# Reshaping a minibinder for holo-[acyl-carrier-protein] synthase

The starting design is a helical, 77-residue minibinder that rests mainly its third and fourth helices against a bacterial holo-[acyl-carrier-protein] synthase.

Target sequence: MIIYGIGTDIVEIDRIKRAMERFPKFVDRLFTIEELAYLESKALKPQHVAGGFSAKEAVLKSMGTGLRNFKWKEIEIIRDEKGKPFVRLNGKAKDYADDNYIGDIHISISHSKNYVTATAVAEISIEKRWMDIESMLIGGNAEGRHCIN

Starting binder: EEEEEEEDEEEEQRIGEKILRYVKRNRPSASKIEEILESLEEGGASDDFIFNLSIYILFDVNSVSDDVFDVFLEFLQ

On the binder's helix 3, Phe51, Ile55 and Phe59 cover a hydrophobic target surface that includes Phe26, Phe53 and Trp72. Acidic binder residues on helices 3 and 4 pair with target arginines, while helix 1 makes only limited contact. Every structure and binding effect described here is computed, not measured.

## 1. E9P

Binder Glu9, in helix 1, forms a salt bridge with target Lys92. What's the binding verdict on E9P?

No real change is predicted. Proline gives up the bridge and just grazes target Asn69, while binder Asp60 pairs with target Lys61. The original bridge seems dispensable, and the starting design remains the running best.

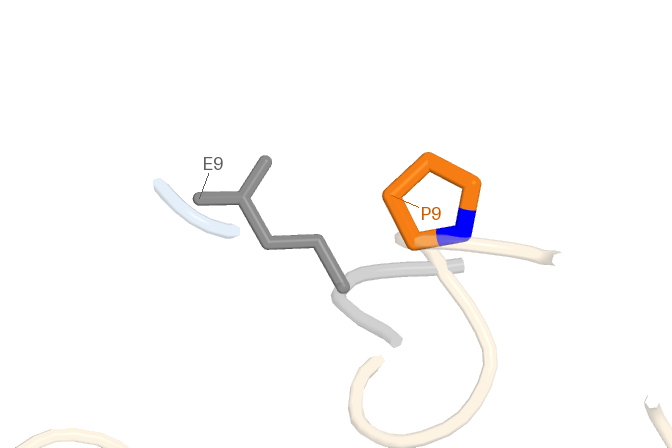
E9P, with the old binder laid onto the new pose, has the old side chain in gray and the new in orange, with no target residue (blue in other close-ups) near enough to draw. In every panel, a dashed line is a polar contact in that particular model; the text counts only contacts that most of the models share.

## 2. F59Y

Binder Phe59, in helix 3, nestles among target Ile16, Phe26 and Phe53. Does F59Y hurt binding?

Yes, predicted binding weakens. Tyrosine reaches target Val11 and hydrogen-bonds to the Arg15 backbone, but leaves Phe26. Accommodating the hydroxyl probably shifts the ring out of its hydrophobic seat.

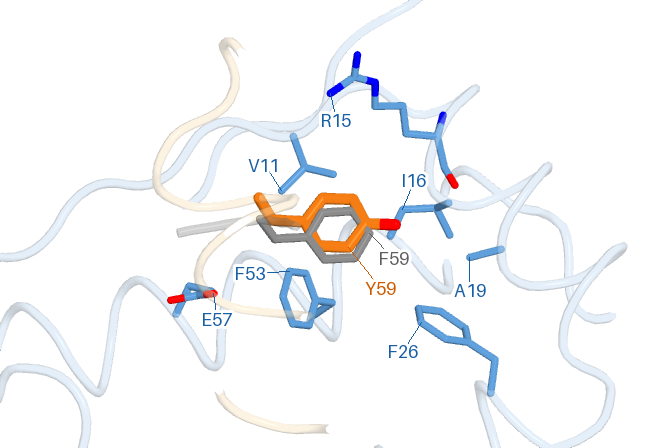
F59Y among target Val11, Arg15, Ile16, Phe26 and Phe53.

## 3. Q13R+F51Y+F69W

Binder Gln13 (helix 1) touches target Arg68, Phe51 meets target Phe23, Arg29, Leu30 and Trp72, and Phe69 (helix 4) lies against target Arg15 and Arg18. Is binding lost with Q13R+F51Y+F69W?

Yes, computed binding declines. Arg13 brings positive charge beside target Arg68, Tyr51 keeps only Arg29, and Trp69 shifts to Arg18 and Ala19. Repulsion or lost hydrophobic contact could each contribute.

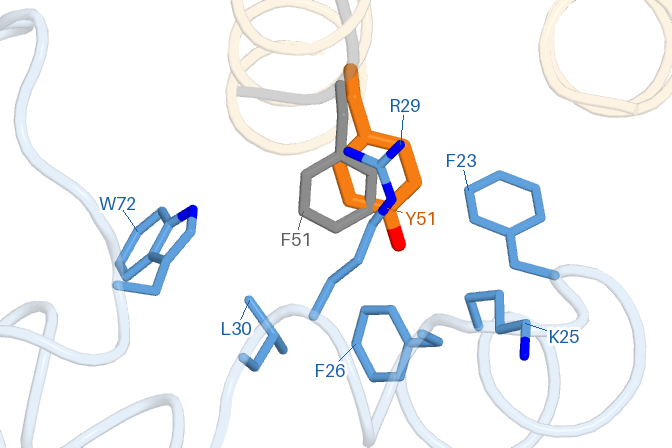
F51Y with target Phe23, Arg29, Leu30 and Trp72.

## 4. I55Q+Y56A+D60Y

On binder helix 3, Ile55 contacts target Phe26, Phe53 and Trp72, Tyr56 contacts target Leu67 and Trp72, and Asp60 lies near target Asp9 and Glu57. Does I55Q+Y56A+D60Y gain or lose affinity?

It loses a great deal of predicted affinity. The candidate cannot be placed reliably, so its contacts are unknown. Stripping hydrophobic surface from the center of the interface, or adding bulk at position 60, may be responsible.

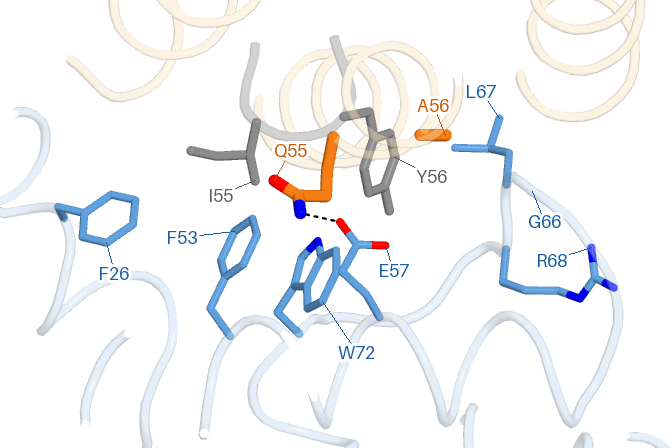
I55Q and Y56A with target Phe26, Phe53, Leu67 and Trp72.

## 5. L73Y

Binder Leu73, in helix 4, rests against target Arg18, Ala19 and Arg22. Does L73Y undermine what the running best does well?

No, it is predicted to keep pace, though it is not adopted. Tyrosine lies against target Arg22 and Phe23. Polar links to target Arg15 disappear while binder helix 1 gains contacts, perhaps an even trade.

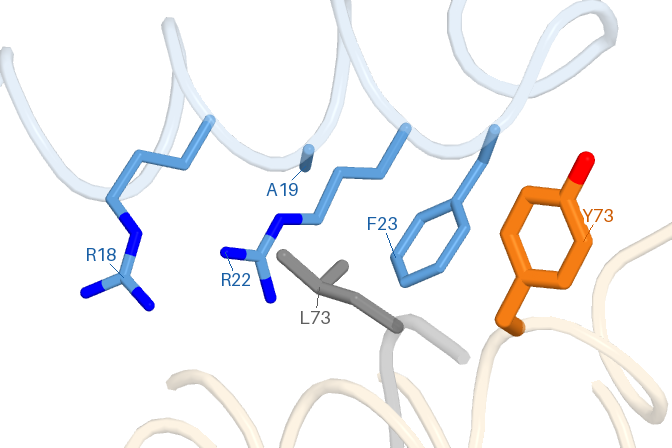
L73Y beside target Arg18, Ala19, Arg22 and Phe23.

## 6. E17Y+E74D+Q77N

Binder Glu17 (helix 1) has no steady partner. Glu74 (helix 4) brushes target Arg22, and terminal Gln77 leans on that arginine and hydrogen-bonds to its backbone. Does E17Y+E74D+Q77N make a better binder?

Yes, in the prediction, and it becomes the running best. Tyr17 covers target Gly66 and Leu67 and hydrogen-bonds to the Leu67 backbone. Asp74 forms a salt bridge with target Arg22, and Asn77 keeps the backbone bond. Both flanks appear better anchored, though no single mutation can take the credit.

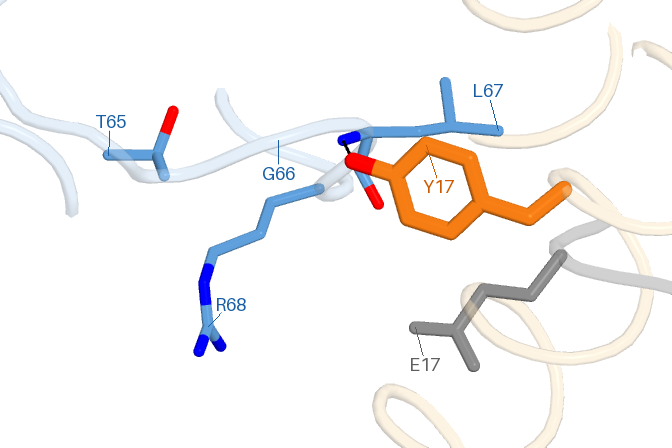
E17Y beside target Thr65, Gly66, Leu67 and Arg68.

## 7. F51W+D66E

Binder Phe51 sits among target Phe23, Arg29, Leu30 and Trp72, while Asp66 (helix 4) pairs with target Arg15 near target Glu12. What's the binding verdict on F51W+D66E?

Unfavorable: weaker binding is expected. Trp51 gains target Phe26 but loses Leu30 and Trp72, and Glu66 adds a bridge to target Arg18. The larger ring may fit poorly, and hydrogen bonds lost elsewhere may also matter.

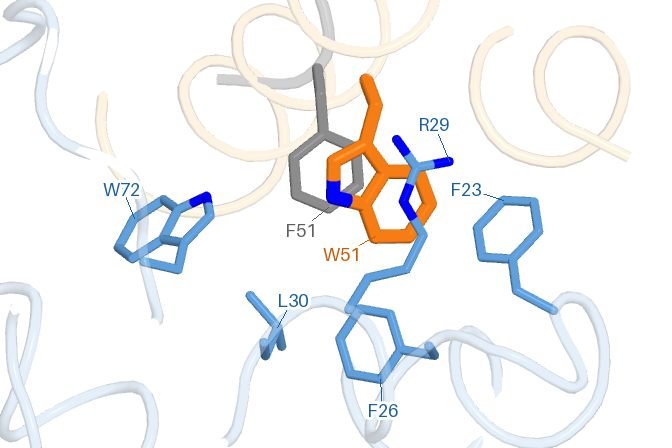
F51W with target Phe23, Phe26, Arg29, Leu30 and Trp72.

## 8. Q13L+V64I

Binder Gln13 now touches target Leu67 and bonds to the Thr65 backbone. Val64, in a binder loop, bonds through its own backbone to target Arg15. Does Q13L+V64I hurt binding?

No, modelled binding is essentially unchanged, and the running best stays. Leu13 lies against target Leu67 and Arg68, possibly offsetting the lost hydrogen bond. Ile64 keeps the backbone interaction, which needs no particular side chain.

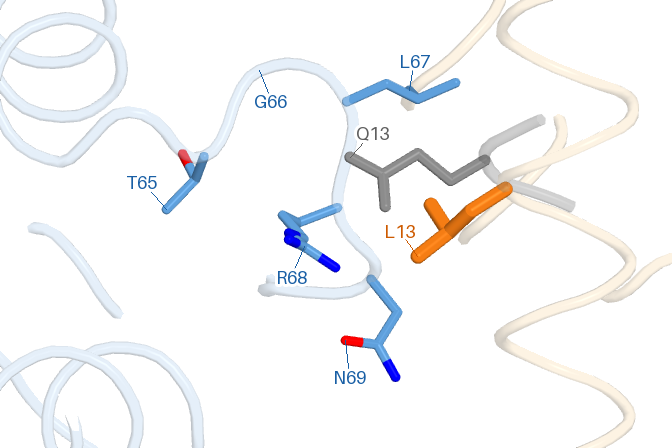
Q13L near target Thr65, Leu67 and Arg68.

## 9. Q13L+D60N

Binder Gln13 still meets target Thr65 and Leu67, while Asp60 has no steady partner. Is binding lost with Q13L+D60N?

No, predicted binding improves, and both mutations are carried forward. Leu13 again contacts target Leu67 and Arg68, and Asn60 hydrogen-bonds to target Glu57. A neutral amide should suit that acidic neighbor better than another acid. The previous candidate points toward D60N as the cause, although it is never tested alone.

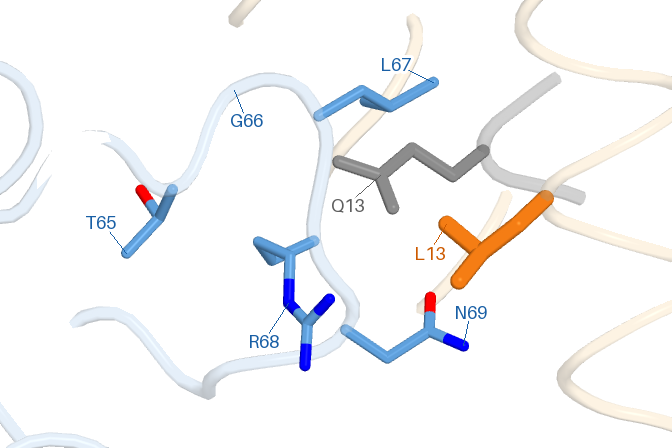
Q13L alongside the target loop from Thr65 to Asn69.

## 10. Y17F+L73R

Binder Tyr17 touches target Leu67 and bonds to its backbone, while Leu73 contacts target Ala19, Arg22 and Phe23. Does Y17F+L73R gain or lose affinity?

Computed affinity falls sharply. Phe17, lacking the hydroxyl, only grazes target Leu67, and Arg73 retains just Phe23. Both the missing bond and a positive charge facing an arginine-rich helix are plausible causes.

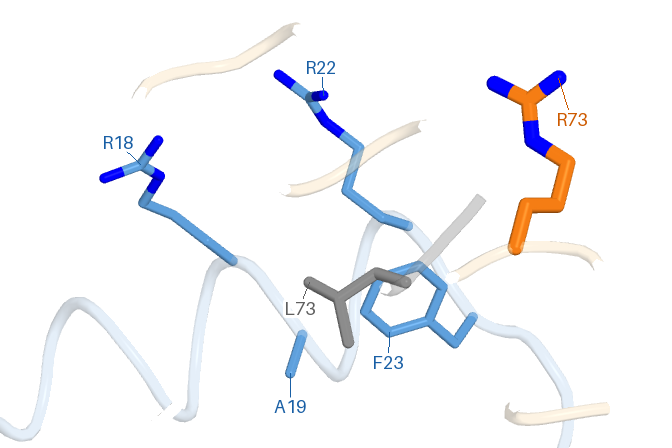
L73R with target Arg18, Ala19, Arg22 and Phe23.

## 11. Y17I+D48E+D74Q

Binder Tyr17 holds target Leu67, while Asp48 (helix 3) and Asp74 pair with target Arg29 and Arg22, respectively. Does Y17I+D48E+D74Q undermine the running best?

Yes, it is predicted to bind less well. Glu48 keeps its bridge and reaches target Lys71, but Ile17 scarcely meets Leu67 and Gln74 has no lasting contact. Loosening both flanks probably outweighs the gain.

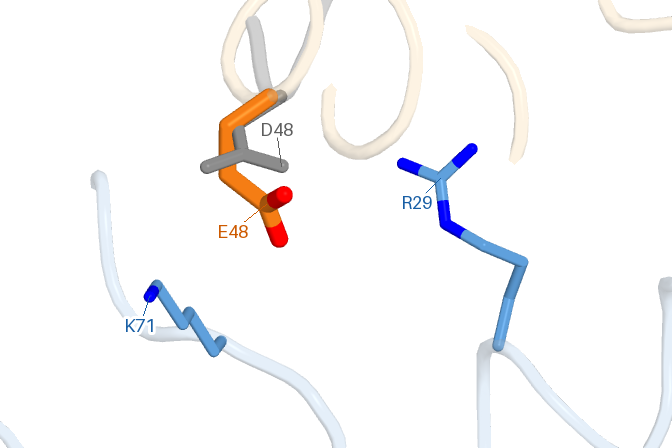
D48E with target Arg29 and Lys71.

## 12. Y56L

Binder Tyr56, in helix 3, lies against target Leu67. Does Y56L make a better binder?

No, the prediction is for a much worse one. Leucine still touches target Leu67, but binder Tyr17 loses both its contact and its hydrogen bond there. Tyr56 may therefore help hold the target loop where helix 1 can reach it.

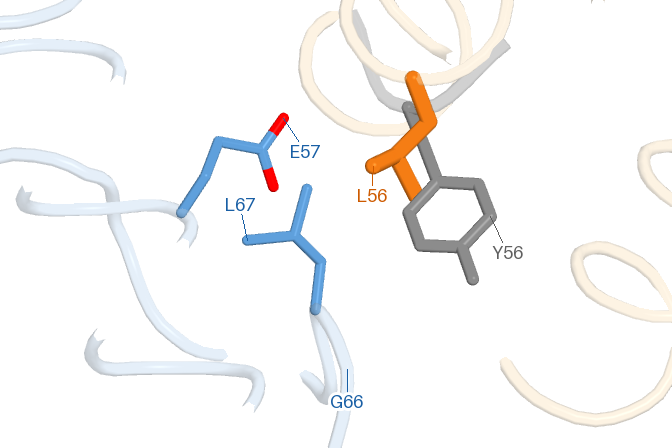
Y56L near target Glu57, Gly66 and Leu67.

## 13. F49Y+F59L

On binder helix 3, Phe49 skims target Asn69, and Phe59 contacts target Val11, Ile16, Phe26 and Phe53. What's the binding verdict on F49Y+F59L?

Strongly unfavorable: modelled binding is far weaker. Tyr49 finds no steady partner, Leu59 misses target Val11, and other helix 3 contacts loosen. Leucine may underfill the pocket, though its effect is not isolated.

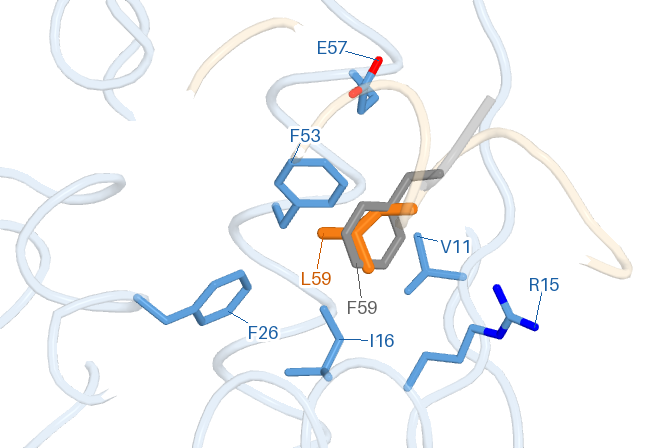
F59L among target Val11, Ile16, Phe26 and Phe53.

## 14. D66G+F69V+D70N

On binder helix 4, Asp66 pairs with target Arg15, Phe69 covers target Arg15, Arg18 and Ala19, and Asp70 pairs with target Arg18 and Arg22. Does D66G+F69V+D70N hurt binding?

Yes, predicted binding suffers. Gly66 and Val69 make only glancing contact, and Asn70 offers target Arg22 a hydrogen bond in place of the salt bridges. The arginines likely favor both negative charge and a broad surface to lie on.

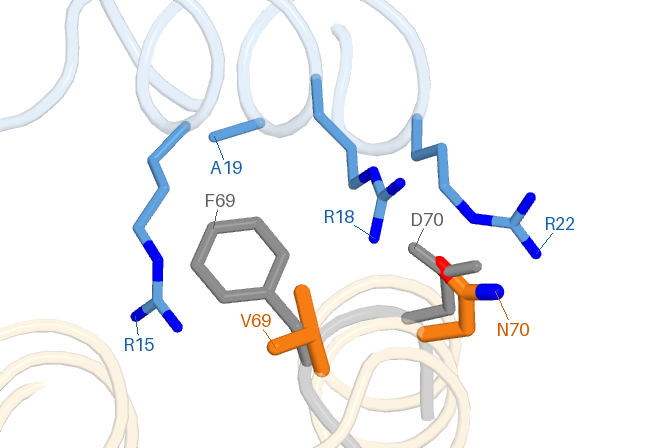
D70N and F69V with target Arg15, Arg18, Ala19 and Arg22.

## 15. N60Y

Binder Asn60, in helix 3, hydrogen-bonds to target Glu57. Is binding lost with N60Y?

Yes, computed binding declines steeply. Tyrosine leans on target Lys61 and forfeits the Glu57 bond. This charged spot seems to suit a compact amide better than a bulky ring.

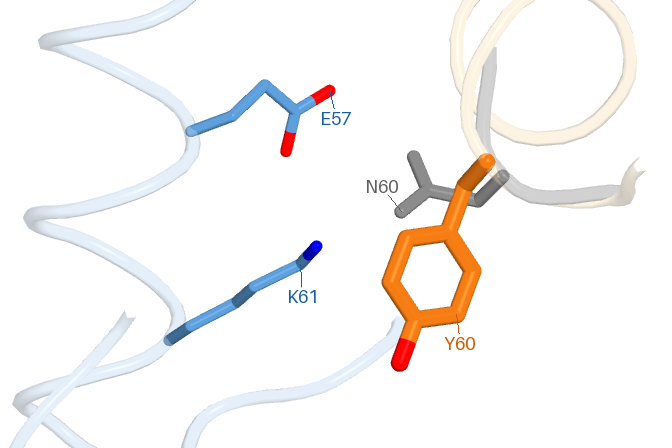
N60Y beside target Glu57 and Lys61.

## 16. D47W+F51E+D70V

Binder Asp47 (helix 3) pairs with target Arg29, Phe51 meets target Phe23, Arg29, Leu30 and Trp72, and Asp70 bridges target Arg18 and Arg22. Does D47W+F51E+D70V gain or lose affinity?

A large loss is predicted. Glu51 pairs with target Arg29 but abandons the hydrophobic patch, Trp47 has no stable partner, and Val70 merely rests on target Arg22. The new salt bridge apparently cannot repay these losses.

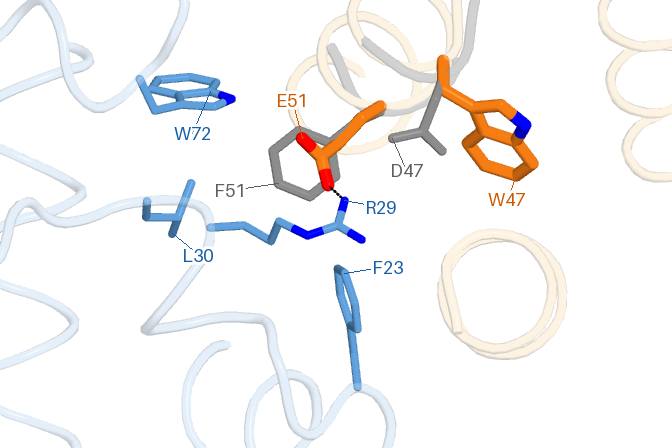
F51E and D47W with target Phe23, Arg29, Leu30 and Trp72.

## 17. Y17F+Y56F+D70S

Binder Tyr17 and Tyr56 both touch target Leu67, and Asp70 pairs with target Arg18 and Arg22. Does Y17F+Y56F+D70S undermine the running best?

Yes, severely, according to the prediction. Both rings still contact target Leu67, but Phe17 cannot bond to its backbone, and Ser70 hardly reaches target Arg22. Ring contact alone seems insufficient, though which polar group matters most is unresolved.

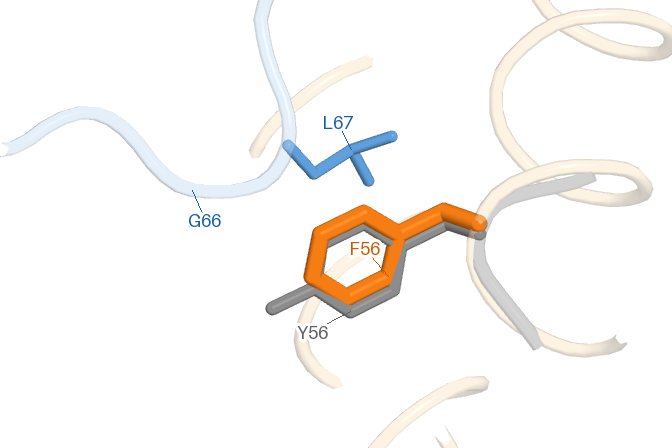
Y56F beside target Gly66 and Leu67.

## 18. L58I

Binder Leu58, in helix 3, has no consistent contact with the target. Does L58I make a better binder?

Yes, predicted binding strengthens, and this candidate becomes the running best. Ile58 only brushes target Arg15, while binder Leu53 gains contact with target Leu67. These contacts do not clearly explain the result, though the helix may settle differently.

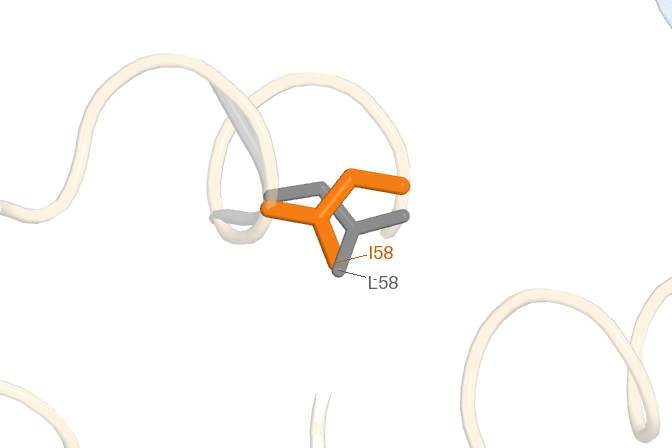
L58I, with no target residue near enough to draw.

## 19. Y17E+F51W

Binder Tyr17 touches and hydrogen-bonds to target Leu67, and Phe51 contacts target Phe23, Arg29, Leu30 and Trp72. What's the binding verdict on Y17E+F51W?

Very unfavorable: much weaker binding is expected. Glu17 only skims target Leu67, and Trp51 loses target Phe23 and Trp72. Two anchors probably loosen at once.

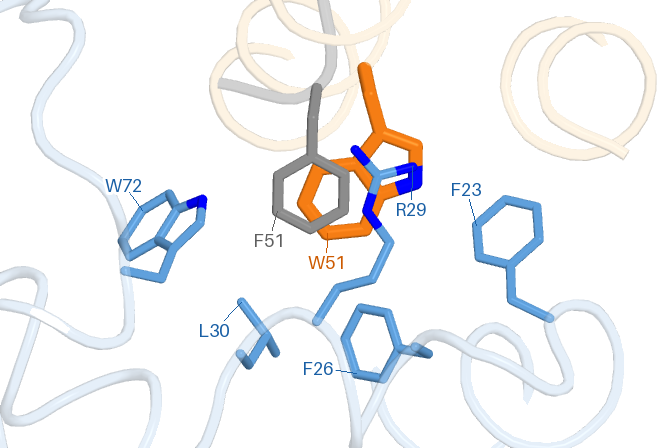
F51W among target Phe23, Phe26, Arg29, Leu30 and Trp72.

## Which design comes out best?

Candidate 18 does, carrying Q13L+E17Y+L58I+D60N+E74D+Q77N. It is predicted to bind far better than the start, and its interface is modelled with confidence.

Final binder: EEEEEEEDEEEELRIGYKILRYVKRNRPSASKIEEILESLEEGGASDDFIFNLSIYIIFNVNSVSDDVFDVFLDFLN

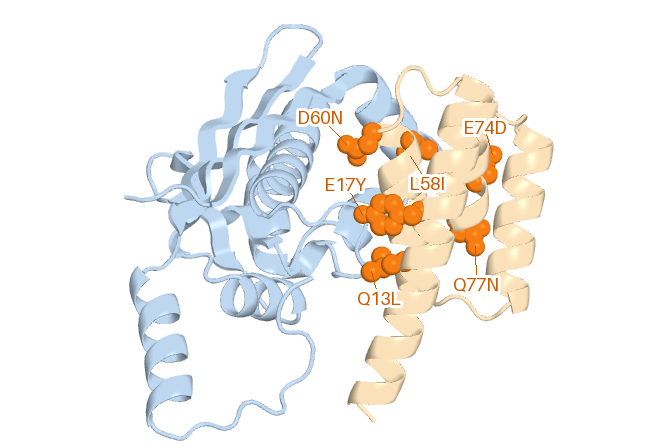
The final complex, with the target pale blue, the binder pale orange, and side chains that differ from the start as orange spheres.

## What does this target want from a binder?

The predictions favor a hydrophobic center of binder Phe51, Ile55 and Phe59, covering the target surface around Phe26, Phe53 and Trp72. Every candidate altering these binder residues fares worse, although only F59Y is tested alone. Nearby, the binder does best with isoleucine at 58 and a small neutral amide at 60, facing target Glu57 and Lys61.

Against the target loop around Leu67, the favored binder residues are Tyr56 and Tyr17, the latter offering both a ring and a hydrogen bond, with leucine acceptable at 13. Target Arg15, Arg18, Arg22 and Arg29 are best met by binder aspartates at 47, 48, 66, 70 and 74, with Phe69 and Leu73 supplying nonpolar surface.

The predictions argue against leucine at binder position 56 and tyrosine at 59 or 60. Less certainly, because the evidence comes from combined mutations, they disfavor enlarging or charging position 51, removing the hydroxyl at 17, stripping away the acidic rim, and placing positive charges beside the target's arginines.